Our target was a ribosome recycling factor domain-containing protein from an uncultured bacterium: MIRLSIPALTEERRKELVKVLNNKAEEGRIALRNVREDALKEVQNMEKEGLISEDDKFRAKEKLQGVIDEYNKKVEEIREKKEKDIMTV

We started from this 89-residue minibinder: MEEEDEERAEEEFLREAEEFEREVEELADQESNELSGSDTLRIPVKVIKAILRMLIEILEARGVGAKAARKLISSFREILRKIFDSFFR

Computed backbone of the complex, before any changes:
């Protein structure tokens, strides 16, 4: 029977693209986690060496987390937008 | 001289990061409808730039000078290099 149409193949392709999208978003989140860890190490080193105060360290760690949270949100926003684009023709 | 070398190194790092960011954006524009990792790689670079600027501002507010800022910039140059390696290799 030749009732199978291109839309059915397109839908399977769309699901595959969403899987790739989710993998790429996870790669981005992993990269952000690694950057956070490296930056936290530098903040702690600066305080240990006496370059900044303990109060400066706590403020820097708070701002660092805020920047990381902001960009994790942007990764998810990009993922959601691209998923919608893929699933809605 | 040392302070000016440090400011020059910071400016060179920021310029390098901006050029890498632009190169990633150009690659993303050339990609097909398939999703790529270029958006997810660009975001970590922006985070690295934001964090470095925040930490430099803290050091400047403390009057902590050339050696500390140069060491911090060198550490962040290494972080940026890791991003380059993961994207271009």
């Amino acid at each position: 029977m030749i009732r199978l149409s291109i839309p059915a193949l397109t839908e399977e392709r769309r699901k595959e693209l969403v899987k790739v999208l989710n993998n790429k978003a996870e790669e981005g989140r992993i990269a952000l986690r690694n950057v956070r860890e490296d930056a936290l190490k530098e903040v702690q080193n600066m305080e240990k060496e006496g370059l900044i105060s303990e109060d400066d360290k706590f403020r820097a760690k708070e701002k660092l987390q805020g920047v990381i949270d902001e960009y994790n949100k942007k990764v998810e926003e990009i993922r959601e937008k691209k998923e919608k684009d893929i699933m809605t023709v | 001289m040392e302070e000016e070398d440090e400011e020059r190194a910071e400016e060179e790092f920021l310029r390098e990061a901006e050029e890498f960011e632009r190169e990633v954006e150009e690659l993303a524009d050339q990609e097909s409808n398939e999703l790529s990792g270029s958006d997810t790689l660009r975001i970590p670079v922006k985070v690295i730039k934001a964090i470095l600027r925040m930490l430099i501002e803290i050091l400047e507010a403390r009057g902590v000078g050339a050696k500390a800022a140069r060491k911090l910039i060198s550490s962040f140059r290494e972080i940026l290099r890791k991003i380059f390696d993961s994207f271009f290799r």

The site lay mostly along the target's helices. The binder's second helix covered a hydrophobic stretch that included the target's Leu32, Val35, Leu64, Tyr71 and Val75, while its third helix met the acidic Asp38, Glu42 and Glu49. Nothing here was measured: every structure and binding effect was a computational prediction.

## Mutant 1

According to the structural model, Phe76 to Tyr decreased binding. In the binder's third helix, Phe76 had rested against the target's Glu42. The edit added only a hydroxyl, perhaps one with no room or partner, and the binder could no longer be placed reliably.

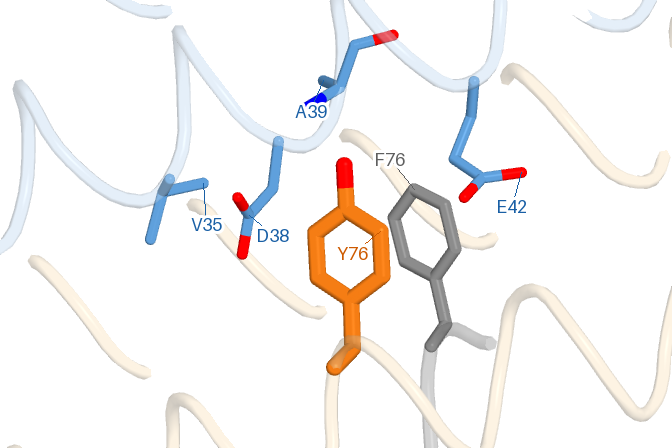
Phe76 to Tyr, with the old side chain in gray, the new in orange, and the target's Val35, Asp38, Ala39 and Glu42 in blue. These views use one predicted model apiece and draw its polar contacts as dashes; the text counts only contacts that most of the models share.

## Mutant 2

When we put Lys46 to Phe into the binder, predicted affinity fell sharply. This second-helix lysine had lain against the target's Tyr71. You might expect two rings to pair well, but no dependable complex emerged, so a flexible, charged chain may have suited that spot better.

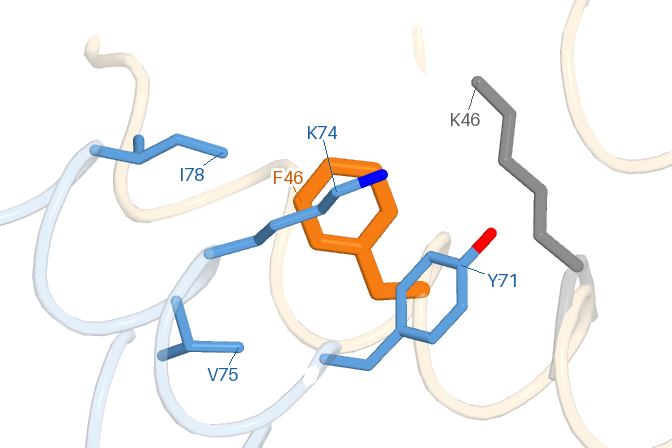
Lys46 to Phe, laid onto the earlier pose, beside the target's Tyr71, Lys74, Val75 and Ile78.

## Mutant 3

Ala68 to Lys was predicted to be unfavorable for binding. The third-helix alanine had touched the target's Leu51, and with lysine the binder's placement became uncertain. A small hydrophobic contact probably made a poor home for a long, charged chain.

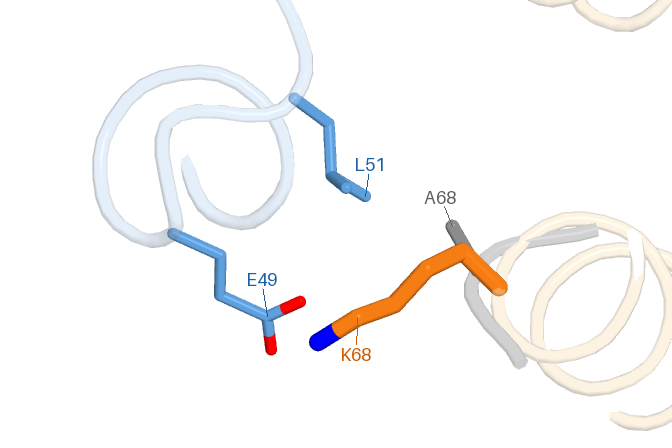
Ala68 to Lys, near the target's Glu49 and Leu51.

## Mutant 4

The mutant combining Val64 to Phe, Phe76 to Tyr and Lys82 to Arg, modelled with the target, seemed a much weaker binder. The loop valine had met the target's Leu51, and the two third-helix residues its Glu42 and, through a salt bridge, Asp38. No clear binding mode remained. The tyrosine had already hurt alone, but we couldn't apportion the larger loss.

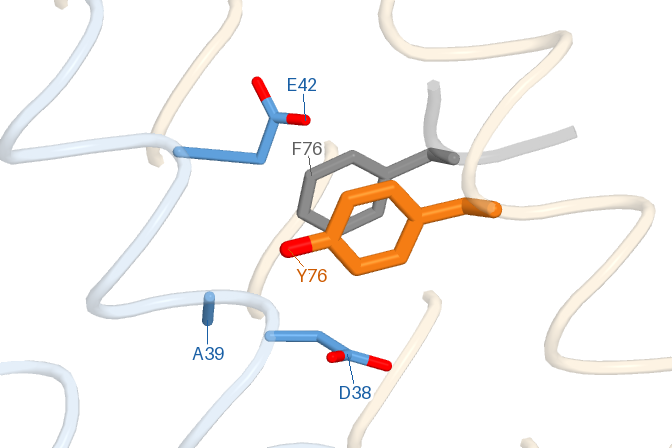
Phe76 to Tyr, with the target's Asp38, Ala39 and Glu42.

## Mutant 5

In the structural model, Leu35 to Ser increased binding. This loop leucine had made no lasting target contact, and serine only grazed the target's Lys82. The gains came elsewhere: the binder's Thr40, Pro44 and Met54 picked up the target's Val75, Leu32 and Ala60, respectively. Perhaps a small, polar loop residue let the second helix settle closer. This mutant became the incumbent, the design on which further edits were made.

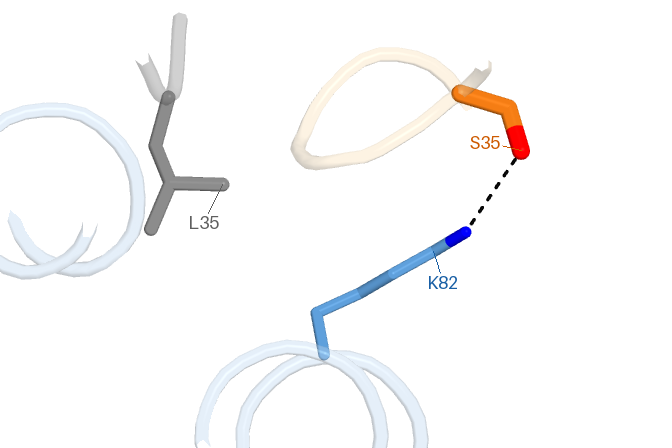
Leu35 to Ser, with the old binder laid onto the new pose, near the target's Lys82.

## Mutant 6

When we introduced Asn33 to Ser, Ala68 to Glu and Lys71 to Tyr, computed affinity dropped steeply. The loop asparagine had brushed the target's Leu17, the alanine had touched Leu51, and the third-helix lysine had formed a salt bridge with Glu49. The mutant had no trustworthy placement. Removing a positive charge and adding a negative one near Glu49 plausibly contributed.

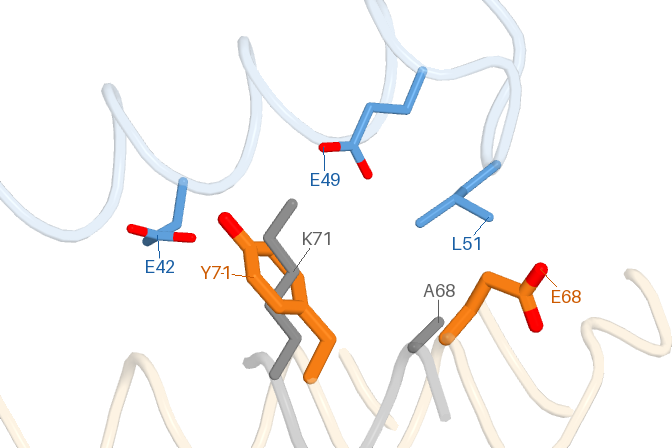
Ala68 to Glu and Lys71 to Tyr, facing the target's Glu42, Glu49 and Leu51.

## Mutant 7

Pro44 to Val was computed to be unfavorable for binding. In the second helix, valine kept proline's contacts with the target's Ala31 and Leu32, but its neighbors rearranged. The binder's Thr40 lost the target's Val75 and Ile78, and its Asp39 traded Ile78 for the target's Lys82. New contacts from the binder's Ser36 and Ile43 apparently didn't compensate.

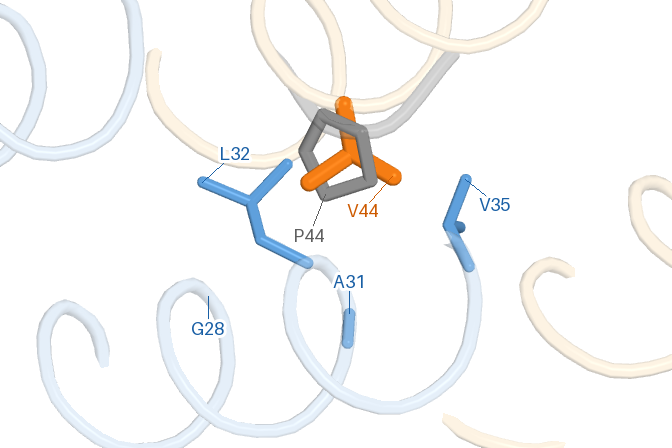
Pro44 to Val, against the target's Gly28, Ala31, Leu32 and Val35.

## Mutant 8

Modelled in complex, the mutant with Asn33 to Asp, Gly37 to Glu and Ile58 to Leu looked weaker. Binder positions 33 and 37 lost faint contacts with the target's Leu17, Leu21 and Lys24. Along the second helix, position 58 kept the target's Asp56 but exchanged Ala60 for Ile52. The binder's Thr40 again let go of Val75 and Ile78, which may have mattered, though no single edit could be blamed.

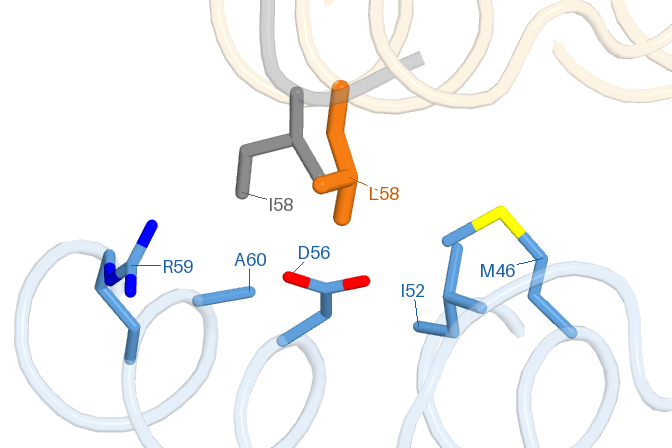
Ile58 to Leu, among the target's Met46, Ile52, Asp56 and Ala60.

## Mutant 9

According to the model, Ser35 to His, Ile51 to Thr and Arg62 to Trp greatly decreased binding. Besides replacing the helpful loop serine, these edits altered two second-helix residues: Ile51, which had nestled against the target's Ala39 and Leu64, and Arg62, which had paired with Asp56. No convincing complex formed, and any of the three could have been responsible.

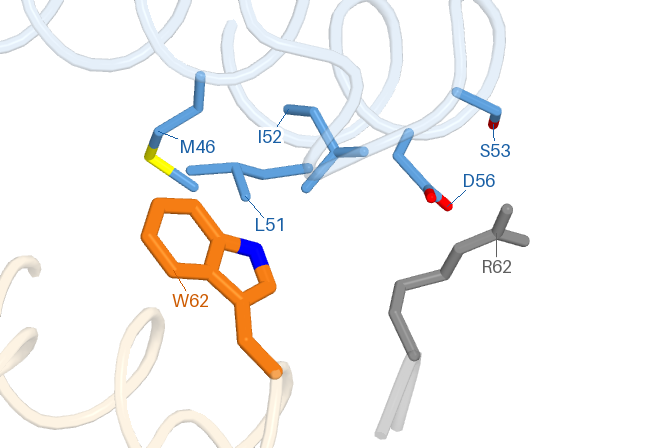
Arg62 to Trp, laid onto the earlier pose, near the target's Met46, Leu51, Ile52 and Asp56.

## Mutant 10

When we put in Asp39 to Glu, Lys71 to Tyr and Lys82 to Arg, predicted affinity fell. The binder's Glu39, in the second helix, still met the target's Ile78, and Arg82 still bridged to Asp38. The new tyrosine, however, gave up the salt bridge to Glu49 and only skimmed the target's Glu42 and Asn45. That was the likeliest cost, though it wasn't tested alone.

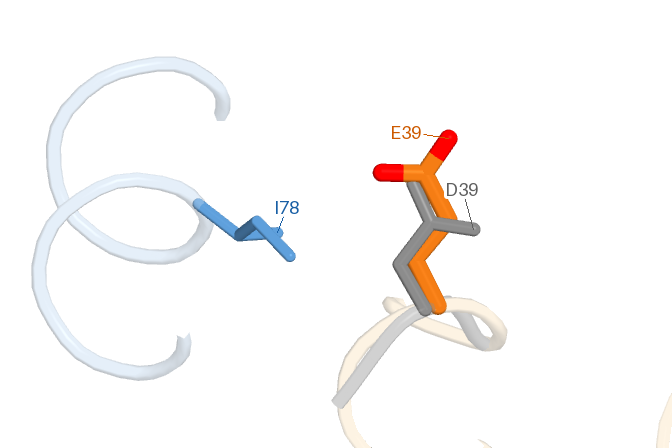
Asp39 to Glu, beside the target's Ile78.

## Mutant 11

Together, Ile43 to Val, Val47 to Ala and Lys71 to Arg were favorable for predicted binding. Arginine preserved the bridge to the target's Glu49. The two smaller second-helix residues kept the target's Tyr71 but lost Leu32, and other packing thinned too, so the contacts didn't explain the gain. All three edits joined Ser35 in the incumbent.

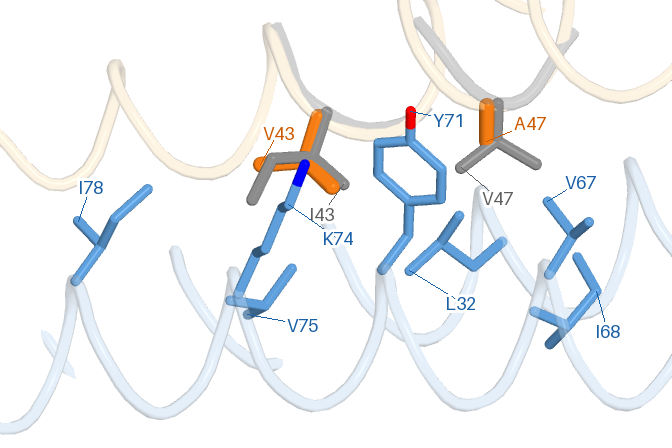
Ile43 to Val and Val47 to Ala, facing the target's Leu32, Val67, Tyr71 and Val75.

## Mutant 12

Pro44 to Val, modelled on this new incumbent, seemed about as good a binder. Valine held the target's Ala31 and Leu32 and added Gly28, while the binder's Ile51 reached Ile68. The binder's Thr40 lost a hydrogen bond to the backbone of Lys24, but this time kept its packing, possibly why the same edit was now tolerated. The incumbent retained proline.

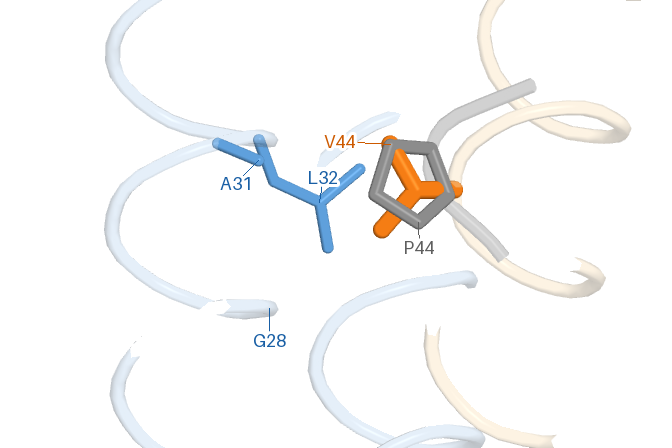
Pro44 to Val, with the target's Gly28, Ala31 and Leu32.

## Mutant 13

The structural model had Ile51 to Trp, Arg62 to Trp and Phe76 to Tyr decreasing binding severely. The isoleucine had sat against the target's Leu64 and Val67, the arginine had bridged to Asp56, and the phenylalanine had lightly touched Ala39 and Glu42. The binder's position became unreliable, conceivably through both crowding and the missing charge pair.

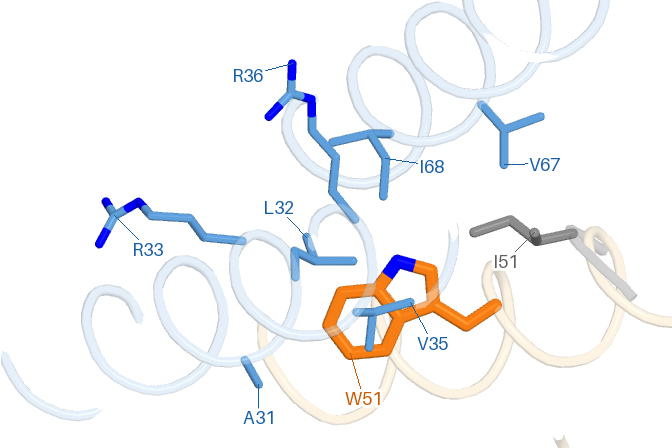
Ile51 to Trp, laid onto the earlier pose, near the target's Leu32, Val35, Val67 and Ile68.

## Mutant 14

When we made Asn33 to Asp, Ile48 to Val and Ile83 to Gln, predicted affinity roughly held. The binder's loop position 33 stayed off the target, and second-helix position 48 kept Val35. In the third helix, position 83 also kept the target's Val35 while swapping Ala31 for Asn34. None of these edits was carried forward.

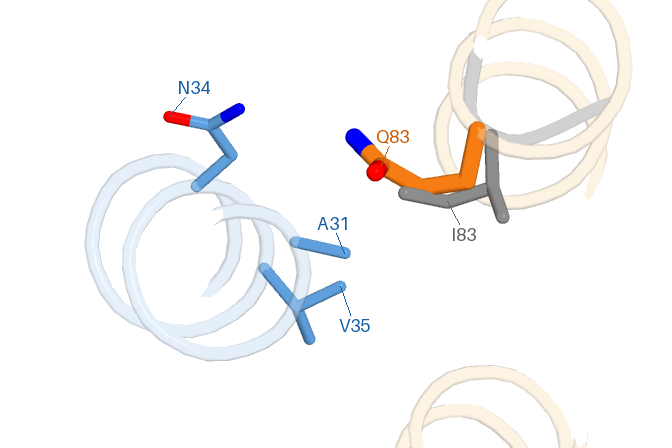
Ile83 to Gln, beside the target's Ala31, Asn34 and Val35.

## Mutant 15

Ser74 to Ala was essentially neutral for computed binding. Neither side chain at this third-helix position made steady contact with the target, and the incumbent stood.

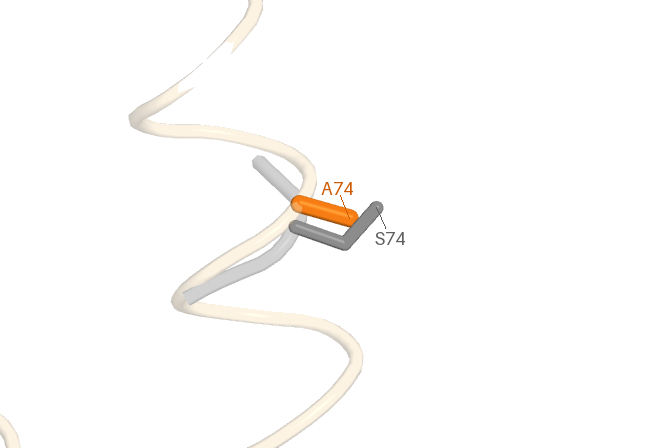
Ser74 to Ala, with no target residue near enough to draw.

## Mutant 16

The Thr40 to Ile mutant, modelled with the target, appeared to be a stronger binder. Early in the second helix, threonine had hydrogen-bonded to the backbone of the target's Lys24 and touched Ala25, Val75 and Ile78. Isoleucine gave up that bond, kept the packing and reached Arg79 as well. Extra hydrophobic surface was apparently worth more here than the hydroxyl, and the edit entered the incumbent.

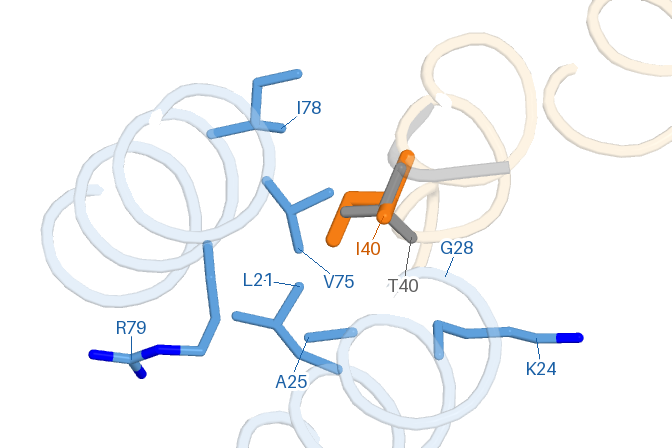
Thr40 to Ile, among the target's Lys24, Ala25, Val75, Ile78 and Arg79.

## Mutant 17

According to the model, Gly37 to Lys decreased binding. Near the start of the second helix, glycine had just brushed the target's Leu21, Lys24 and Lys82. Lysine leaned on Val20 and Lys24, but the binder's Ile40 lost Val75 and Arg79, and its Ser36 lost a backbone hydrogen bond to the target's Lys82. The added bulk may have nudged this end of the helix away.

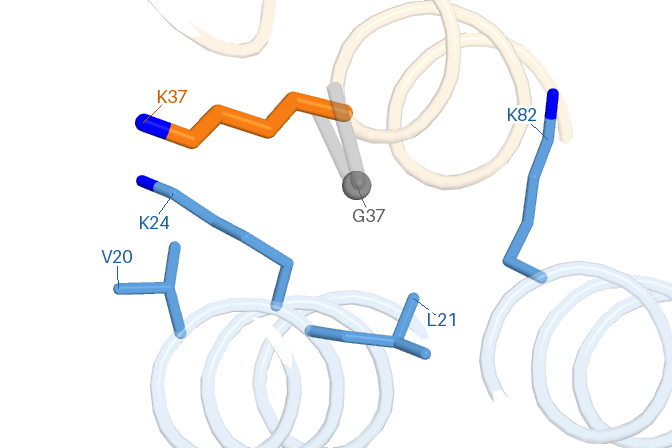
Gly37 to Lys, near the target's Val20, Leu21, Lys24 and Lys82.

## Mutant 18

When we put Ser75 to Ala into the binder, expected affinity stayed about level. The third-helix serine had hydrogen-bonded to the target's Glu42, whereas alanine simply rested against it, suggesting the bond added little. The incumbent kept its serine.

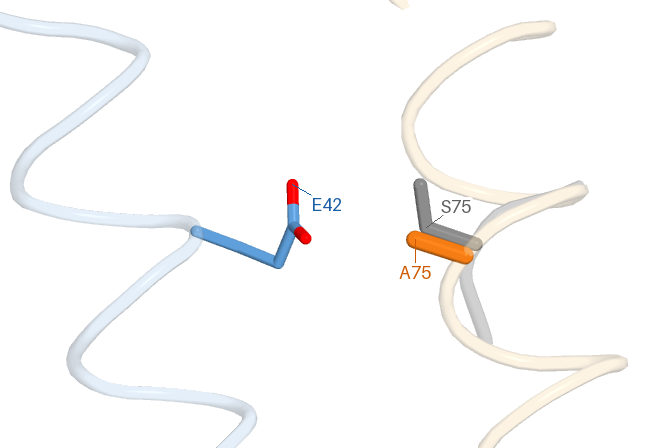
Ser75 to Ala, beside the target's Glu42.

## The resulting design

The best design carried Leu35 to Ser, Thr40 to Ile, Ile43 to Val, Val47 to Ala and Lys71 to Arg. It was predicted to bind far better than the start, with a confidently modelled interface.

Here is its sequence: MEEEDEERAEEEFLREAEEFEREVEELADQESNESSGSDILRVPVKAIKAILRMLIEILEARGVGAKAARRLISSFREILRKIFDSFFR

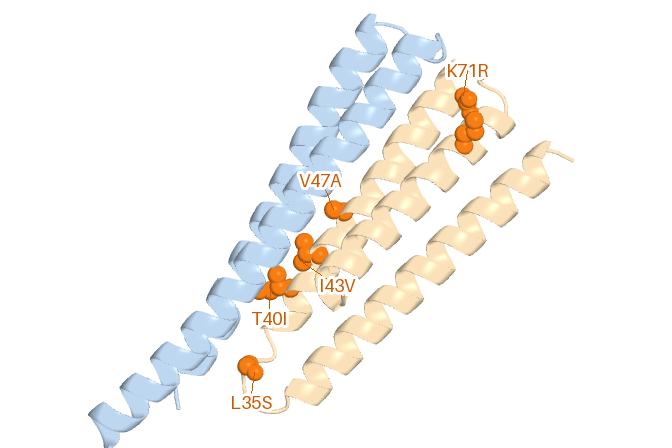
The whole complex, with the target in pale blue, the binder in pale orange and the side chains that differ from the start as orange spheres.

So what did this target want? The predictions favored a hydrophobic face on the binder's second helix: Ile40 against the target's Ala25, Val75 and Ile78, Pro44 against Ala31 and Leu32, and Ile51 against Leu64 and Val67. Around the target's Tyr71, they preferred lysine over phenylalanine at binder position 46, along with the small Val43 and Ala47, although those two were only tested together with Arg71.

They also favored positive charges at binder positions 62, 71 and 82, opposite the target's Asp56, Glu49 and Asp38, and small residues at the binder's Ser35, Gly37 and Ala68.

The predictions argued against tyrosine at binder position 76 and long, charged chains at 37 or 68. Less certainly, since these came only in combinations, they argued against aromatic rings at 51, 62 or 71. And every mutant seen to pull binder position 40 off the target's Val75 was predicted to bind less well, even when it gained contacts elsewhere.